Antibody Fv variants against a fructose-specific EIIA protein

The starting design is an antibody Fv that sits on a largely helical surface of the fructose-specific EIIA component of the Bacillus subtilis phosphotransferase system, making contact mostly through its heavy-chain loops. All structures and binding changes described here are computed predictions, not laboratory measurements.

Target: MISVIISGHGDFPIALKESSGMIFGEENNLIAVPFFKGEGIQTLQEKYHQALKDIPEEHEVLFLVDIFGGTPYNAAASFIAEDQRMDMAAGVNLPILLEVLSLREHLALKDLLNNLKAMSQQSFQVCSEHLEKVKTANQDTREDEL

Starting design: VH: QVQLQESGPGLVKPSETLSLTCTVSGFFGYGFSYHWVRQAPGKGLEWLGVIYGGGFTGYNTPFTSRLTISVDTSKNQFSLKLSSVTAADTAVYYCARAHKYAADHWGQGTLVTVSS VL: EIVLTQSPDFQSVTPKEKVTITCRASQSVGTSLHWYQQKPDQSPKLLIKHASQSMSGIPSRFSGSGSGTDFTLTINSLEAEDAATYYCQQTRKLPFTFGQGTKLEIK

A model of the two together, with the target as the first chain:
Amino acid sequence: MISVIISGHGDFPIALKESSGMIFGEENNLIAVPFFKGEGIQTLQEKYHQALKDIPEEHEVLFLVDIFGGTPYNAAASFIAEDQRMDMAAGVNLPILLEVLSLREHLALKDLLNNLKAMSQQSFQVCSEHLEKVKTANQDTREDEL
Amino acid sequence: QVQLQESGPGLVKPSETLSLTCTVSGFFGYGFSYHWVRQAPGKGLEWLGVIYGGGFTGYNTPFTSRLTISVDTSKNQFSLKLSSVTAADTAVYYCARAHKYAADHWGQGTLVTVSS
Amino acid sequence: EIVLTQSPDFQSVTPKEKVTITCRASQSVGTSLHWYQQKPDQSPKLLIKHASQSMSGIPSRFSGSGSGTDFTLTINSLEAEDAATYYCQQTRKLPFTFGQGTKLEIK
């Protein structure tokens, strides 16, 4: 089982968790840890430490953070360096979080992260490109025989 | 409201590939999983495999060498291809959508007969 | 692979009686077990999800219980319309698996 800590600047982790609840439903082992203006890295590391106390020792832990190299990232990196059951991905969005929730009961953390890397470009879509694919698909099945 | 409908040929010759498509009306994407299940005449339900919103697939063990599940997001469809079929693959094939792993929406089912 | 064994395979039942169907898993599935009803020539219908959570619109006479390896579907006062085949399914571990089914008939 993989427990998830979402972190990032301001209310981002709280809002992302709430949004996932609208689509996937409420989930256990999904903890939002915000980083607010005026806090330092040590304050955030203490928040991570408190969140980790509620996680069973047999669980793997995935940090999902907003920005690579930001304070939420740097604060979590020290925990990951000391524990092989933990890892982190930066640049989380709602599609990535939903995929984590869908697969975390069936995949080990390493395999889950590899799957997320494979899908990450597909989580970003451009409407005009999709409309062109639909138009081309309909022309391929168009009634030239009609 | 979500509806699923299977389509494809009802008759397939032995050694050929069985190909079915499930068209999903309504939401199709992340947070759900998409399944194929079959039922041979007079027999029970047999889970074939799954594709998740992000494209991850899982297959039942006897089918890992013959089965491919894929998605076409431009058409809101997911598909099944089963190669090298025999009479033992004659069954009603269902597509289903699951939320938190419980399949709460099912297609009507389509009978596929494998015969010369 | 997790094998699910249902009991009984078949039962002929008098209306208004209590019916109990069991599902036993070869290893623990926690509460990741679901019950489906299938009437002749119809698609399966989800009755109970996650061992004990009834789906909306399912008659209150249906209930589910259990966790780990031993699960029960109960019909407290059988109606004629409940004649069907019932399947359990585990979704704890890939590949997902169904039980062999339990066919209920009305006397």

Numbering is sequential along each chain. Heavy-chain Y30 in CDR-H1 lies on target P95, L98 and M119. In CDR-H2, heavy-chain Y52 and F56 meet around target L103, while CDR-H3 reaches target F24, E27 and the stretch from L101 to H106. Light-chain F96 in CDR-L3 also rests against target H106. Each mutant is built on the running best, initially this design.

The first mutant is heavy-chain F56Y + light-chain R92K. The phenylalanine lies against target L103, L107 and N115, while the arginine only grazes target E105 and H106. The predicted verdict is a slightly improved binder, which becomes the running best. Both new residues keep the same neighbours, so the contacts do not explain the gain.

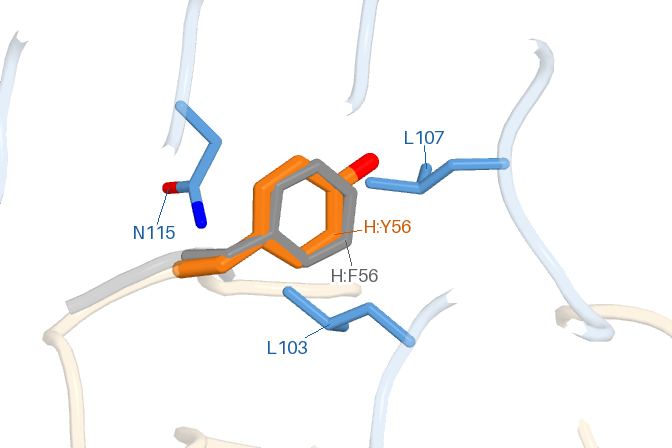
Heavy-chain F56Y beside target L103, L107 and N115, with the old side chain gray, the new one orange and target residues blue. In every panel, a dashed line is a polar contact in that particular model; the description keeps to bonds found in a majority of the models.

Next is heavy-chain G53Y + Y101G with light-chain K92R. The glycine skims target E99 and Q122, and the lysine E105 and H106. The tyrosine contacts target S102, E105 and H106 and hydrogen-bonds to the backbone of L101 and S102. The result for predicted binding is a gain over the running best, and all three substitutions carry forward. Heavy-chain G101 makes no lasting contact, but heavy-chain Y30 and the Y53 backbone now bond to target Q122, and the light-chain R92 backbone to target H106. Shifting bulk between loops may let the Fv settle better, though no single substitution can be credited.

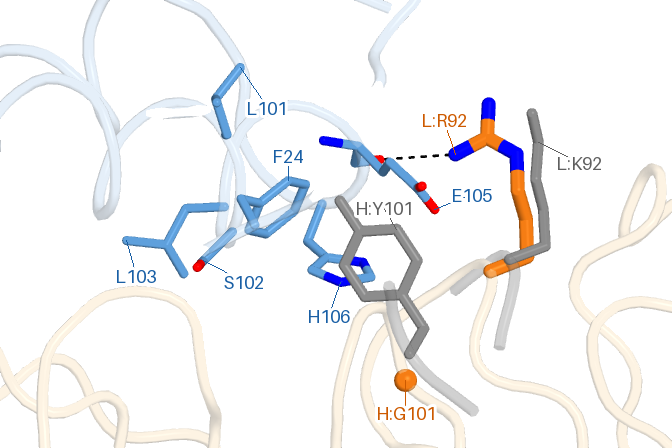
Heavy-chain Y101G and light-chain K92R near target S102, E105 and H106.

Heavy-chain G31Y + K100E replaces a glycine close to target F24, L98 and S102, and a lysine that contacts target F24, bonds to the E26 backbone and forms a salt bridge with E27. This mutant is predicted to underperform the running best by a wide margin. It cannot be placed reliably on the target, so its contacts are unknown. Charge repulsion from target E27 and crowding by the tyrosine are both plausible.

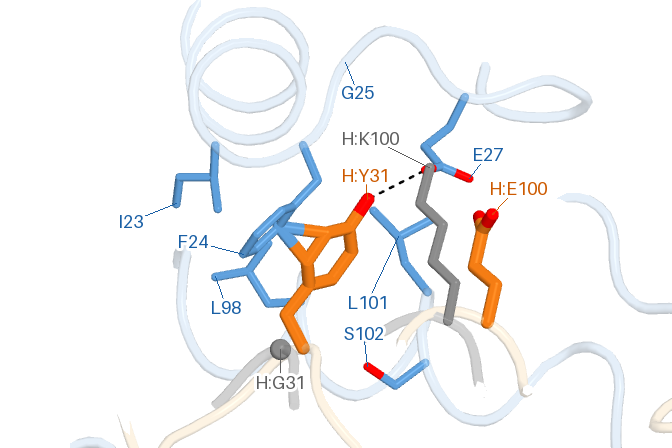
Heavy-chain G31Y + K100E with target F24, E27, L98 and S102.

In heavy-chain G54F + A98S, the original glycine bonds through its backbone to target E99, and the alanine has no stable contact. With this pair, the modelled binder appears to bind far less tightly. The serine stays uninvolved. The phenylalanine keeps the backbone bond and touches target P95, I96, L116 and M119, while heavy-chain Y30 loses hold of target M119. The new ring may compete for space that is already well used.

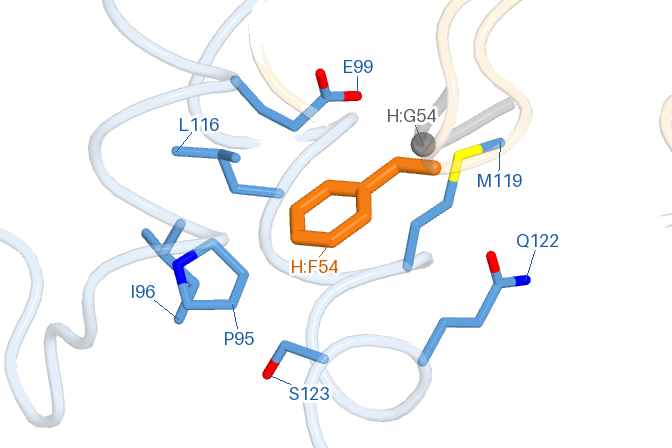
Heavy-chain G54F among target P95, I96, E99, L116 and M119.

Heavy-chain Y30W + F32S comes with light-chain T91L. The tyrosine covers target P95, L98 and M119 and bonds to Q122. The phenylalanine brushes target I23 and S102, and the threonine E105 and H106. The computed verdict is an impaired binder. Tryptophan extends onto target E99 and S123 but lacks the Q122 bond, serine makes no firm contact, and leucine stays peripheral. The backbone bonds from heavy-chain Y53 and light-chain R92 also disappear, suggesting a disturbed fit.

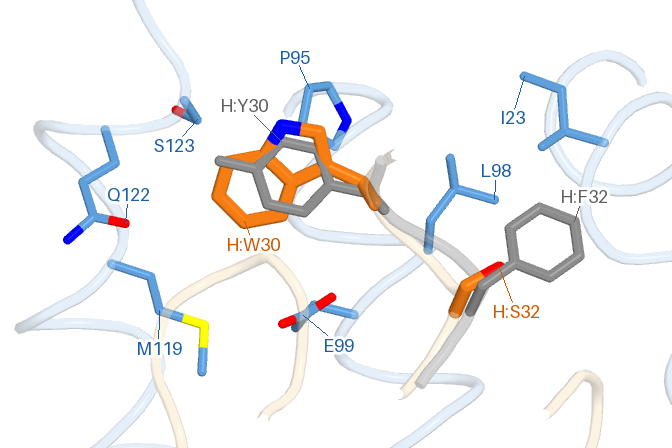
Heavy-chain Y30W + F32S with target I23, P95, L98, M119 and Q122.

Heavy-chain Y52L + Y56Q changes two tyrosines. The first touches target S102 and L103 and hydrogen-bonds to H106, and the second covers target L103, L107 and N115. Predicted binding shows a large loss relative to the running best. Leucine retains the packing without the bond, while glutamine leaves the two target leucines for N115 and M119. Broad aromatic faces probably cover this hydrophobic patch better.

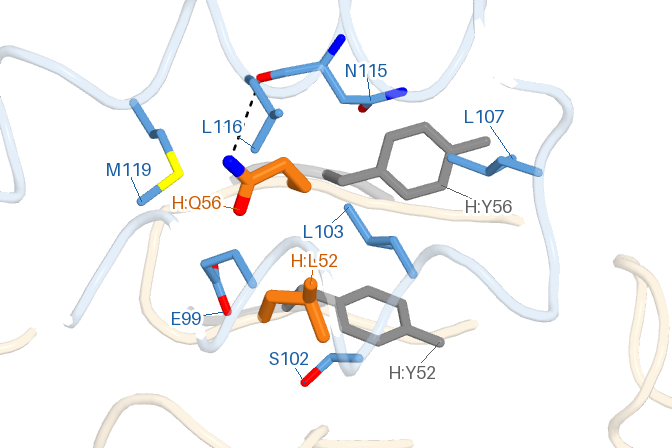
Heavy-chain Y52L + Y56Q with target S102, L103, L107 and N115.

Heavy-chain Y52F + Y53S alters the tyrosine bonded to target H106 and its neighbour, whose backbone bonds to target Q122. The mutant underperforms the running best in predicted binding. Phenylalanine still lies on target S102 and L103 but has no hydroxyl for H106, and target Q122 loses its bonds to heavy-chain positions 30 and 53. Either the missing hydroxyl or the missing ring could be responsible.

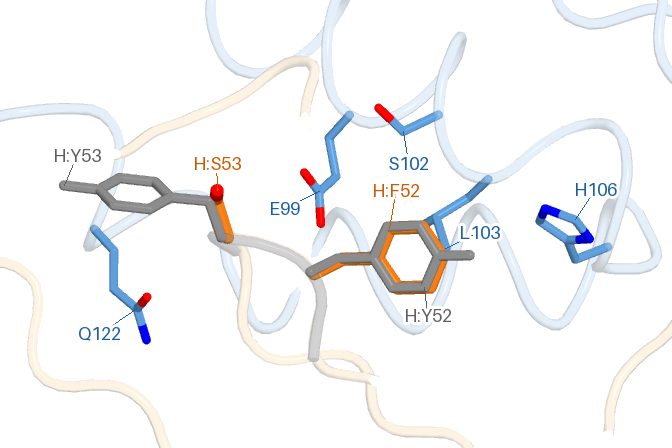
Heavy-chain Y52F + Y53S with target S102, L103, H106 and Q122.

Heavy-chain F32N + Y53F replaces the phenylalanine near target I23 and S102 and, again, the tyrosine at target Q122. With these substitutions, the modelled binder appears to bind about as tightly, and neither is kept. Both new residues touch only lightly and the same bonds to target Q122 go, while light-chain S32 and R92 engage target E105. Those lost bonds therefore seem dispensable or replaceable.

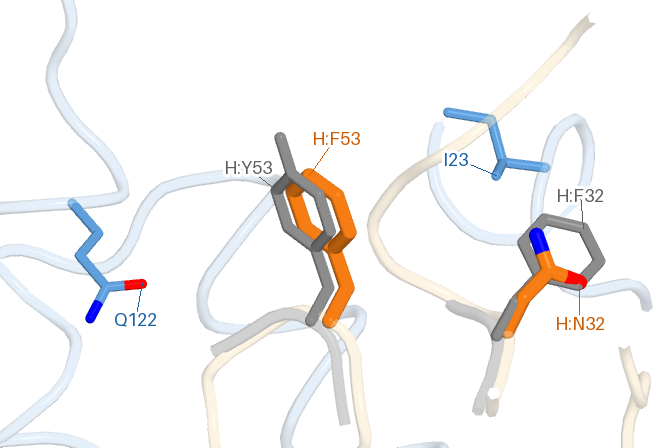
Heavy-chain F32N + Y53F with target I23 and Q122.

Heavy-chain G54Y + Y56F with light-chain R92N changes the glycine bonded to target E99, the tyrosine over L103, L107 and N115, and the arginine bonded to H106. The predicted verdict is a severely impaired binder. The new tyrosine spreads over target E99, L103, N115 and M119, while phenylalanine loses target L107 and asparagine loses the H106 bond. Heavy-chain Y52 also leaves target S102, so bulk at heavy-chain position 54 may again be displacing its neighbours.

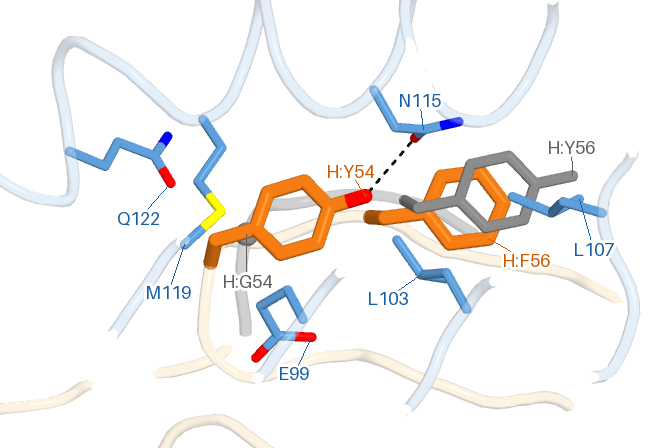
Heavy-chain G54Y + Y56F with target E99, L103, L107, N115 and M119.

Heavy-chain G101D + light-chain L94F replaces a glycine without lasting contact and a leucine that just reaches target H106. The result for computed binding is a slight gain, making this the running best. Aspartate hydrogen-bonds to target H106 and phenylalanine rests against it. Histidine can partner both a carboxylate and an aromatic ring, so either may help.

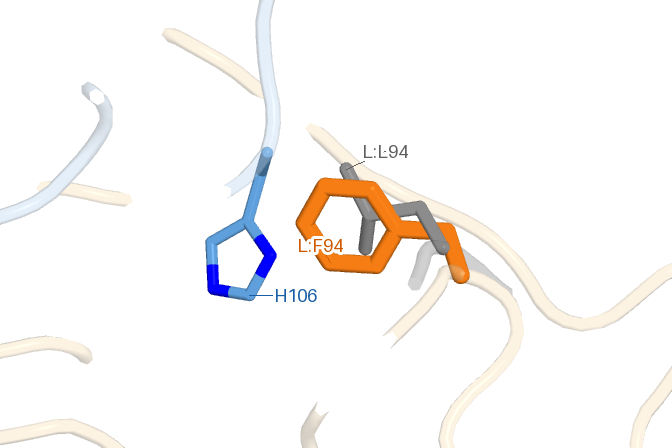
Light-chain L94F beside target H106.

Heavy-chain Y30N + G54K changes the tyrosine on target P95, L98 and M119 and the glycine at E99. This mutant falls far short of the running best in predicted binding. Asparagine bonds to target E99 but no longer reaches M119, and lysine lies along target E99, M119 and Q122. Reduced hydrophobic cover and loss of the glycine probably outweigh the new contacts.

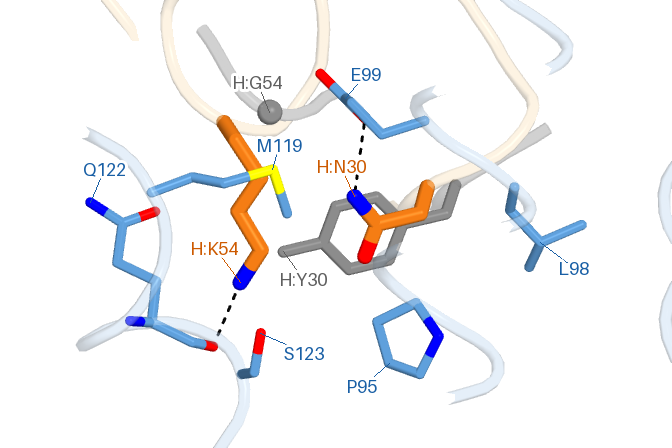
Heavy-chain Y30N + G54K with target P95, L98, E99, M119 and Q122.

Heavy-chain Y56T + light-chain T91S shrinks the tyrosine on target L103, L107 and N115 and a threonine at the edge of H106. The modelled binder appears to bind about as tightly, and the running best stands. The new threonine keeps target L103 and bonds to N115, while serine stays marginal. Heavy-chain Y52 also bonds to target H106 here, and these bonds may offset the missing ring.

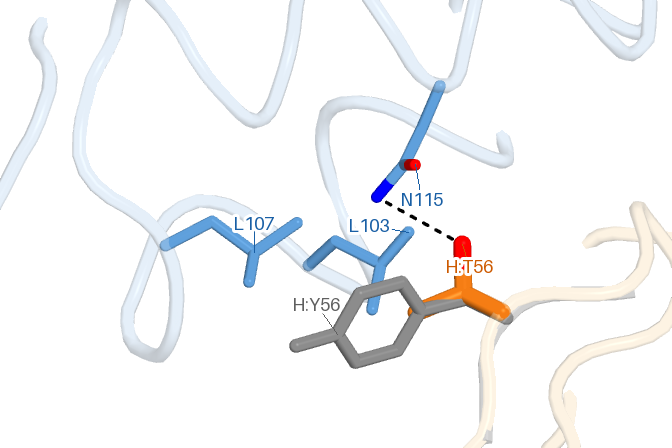
Heavy-chain Y56T with target L103, L107 and N115.

Heavy-chain Y56H + K100I replaces that same tyrosine and the lysine that lies on target F24 and pairs with E27. The computed verdict is a greatly impaired binder. Histidine retains both target leucines but not N115, and isoleucine retains target F24 without the salt bridge. Since heavy-chain position 56 tolerates other changes, the lost charge pair is the likelier cause.

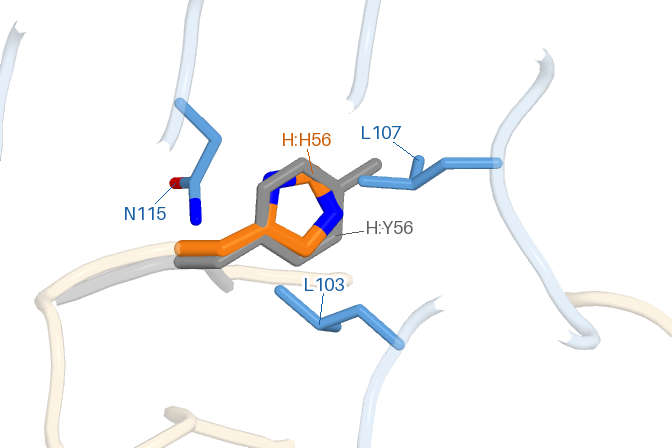
Heavy-chain Y56H with target L103, L107 and N115.

Heavy-chain Y56F + H99L alters the tyrosine again, along with a histidine that touches target F24 and bonds to its backbone. The predicted result is parity with the running best, which is retained. Phenylalanine covers target L103 and L107, and leucine stays against F24. The histidine's bond seems replaceable, perhaps helped by a new salt bridge from heavy-chain K100 to target E105.

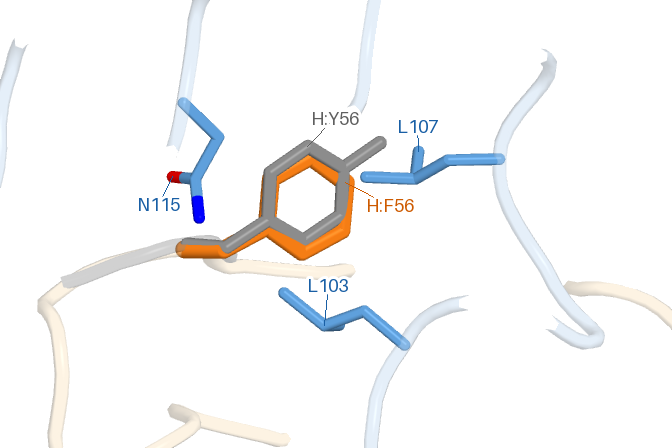
Heavy-chain Y56F with target L103, L107 and N115.

Heavy-chain G31V + Y56V with light-chain R92S changes the glycine near target F24, L98 and S102, the tyrosine on L103, L107 and N115, and the arginine at H106. The mutant is predicted to underperform the running best considerably. Heavy-chain V31 presses against target I23, F24 and L98, heavy-chain V56 misses target L107, and serine preserves the backbone bond. Because the similarly sized threonine is tolerated at heavy-chain position 56, crowding at position 31 is the stronger suspect.

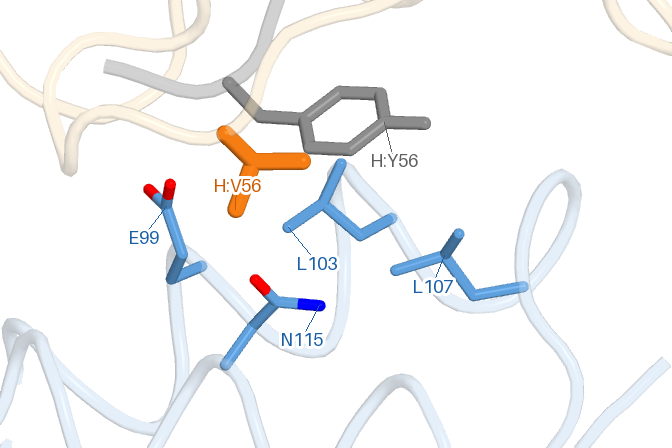
Heavy-chain Y56V with target E99, L103, L107 and N115.

Heavy-chain G54F + Y56F revisits the glycine bonded to target E99 and the tyrosine over L103, L107 and N115. With this pair, the modelled binder appears to bind much less tightly. Heavy-chain F56 keeps both target leucines, and heavy-chain F54 contacts target E99, L103, N115 and M119. Heavy-chain Y30 again loses target M119. Phenylalanine at position 56 makes little difference in other designs, which points to the glycine's replacement as the cause.

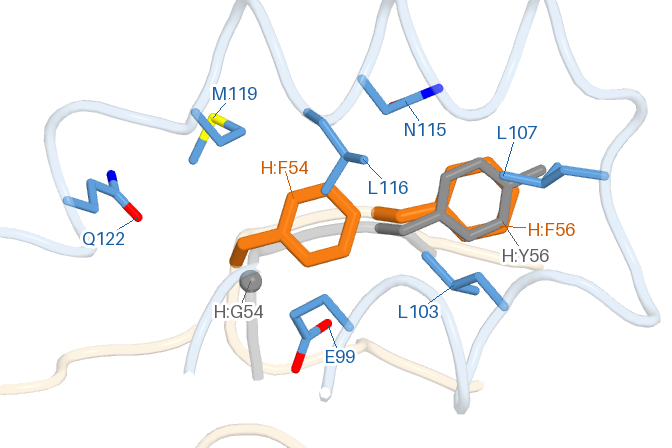
Heavy-chain G54F + Y56F with target E99, L103, L107, N115 and M119.

The best design overall carries heavy-chain G53Y + F56Y + Y101D and light-chain L94F relative to the start, with light-chain R92 restored. Its modelled interface is confident, and it is predicted to bind far better than the starting design.

Final design: VH: QVQLQESGPGLVKPSETLSLTCTVSGFFGYGFSYHWVRQAPGKGLEWLGVIYYGGYTGYNTPFTSRLTISVDTSKNQFSLKLSSVTAADTAVYYCARAHKDAADHWGQGTLVTVSS VL: EIVLTQSPDFQSVTPKEKVTITCRASQSVGTSLHWYQQKPDQSPKLLIKHASQSMSGIPSRFSGSGSGTDFTLTINSLEAEDAATYYCQQTRKFPFTFGQGTKLEIK

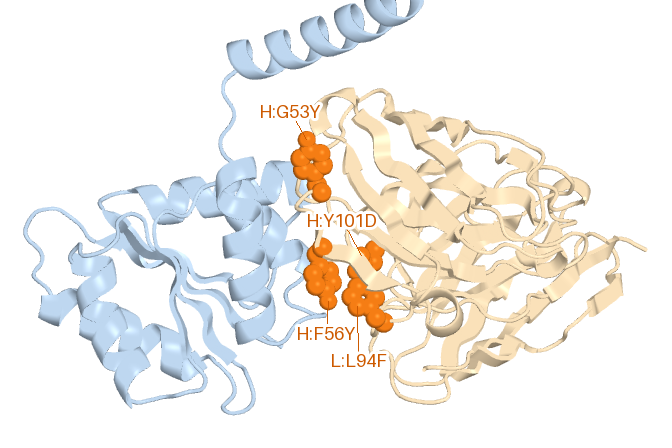
The whole final complex, with the target pale blue, the binder pale orange and side chains that differ from the start as orange spheres.

The predictions favor aromatic cover on two hydrophobic patches: heavy-chain Y30 on target P95, L98 and M119, and heavy-chain Y52 and Y56 around target L103. Position 56 is fairly forgiving, accepting phenylalanine or threonine, and an aromatic residue appears to suit heavy-chain position 53. They also favor a positive side chain at heavy-chain position 100 facing target E27, and histidine or leucine at position 99 against target F24. Target H106 is best served by heavy-chain D101, the rings of light-chain F94 and F96, and the backbone of light-chain R92.

The changes to avoid are replacing heavy-chain G31 or G54, removing the positive charge of heavy-chain K100, and dropping both rings at heavy-chain positions 52 and 56. Every mutant with one of these is predicted to bind far worse, even when it adds contacts. Because substitutions always come in combination here, each single-position preference remains an inference.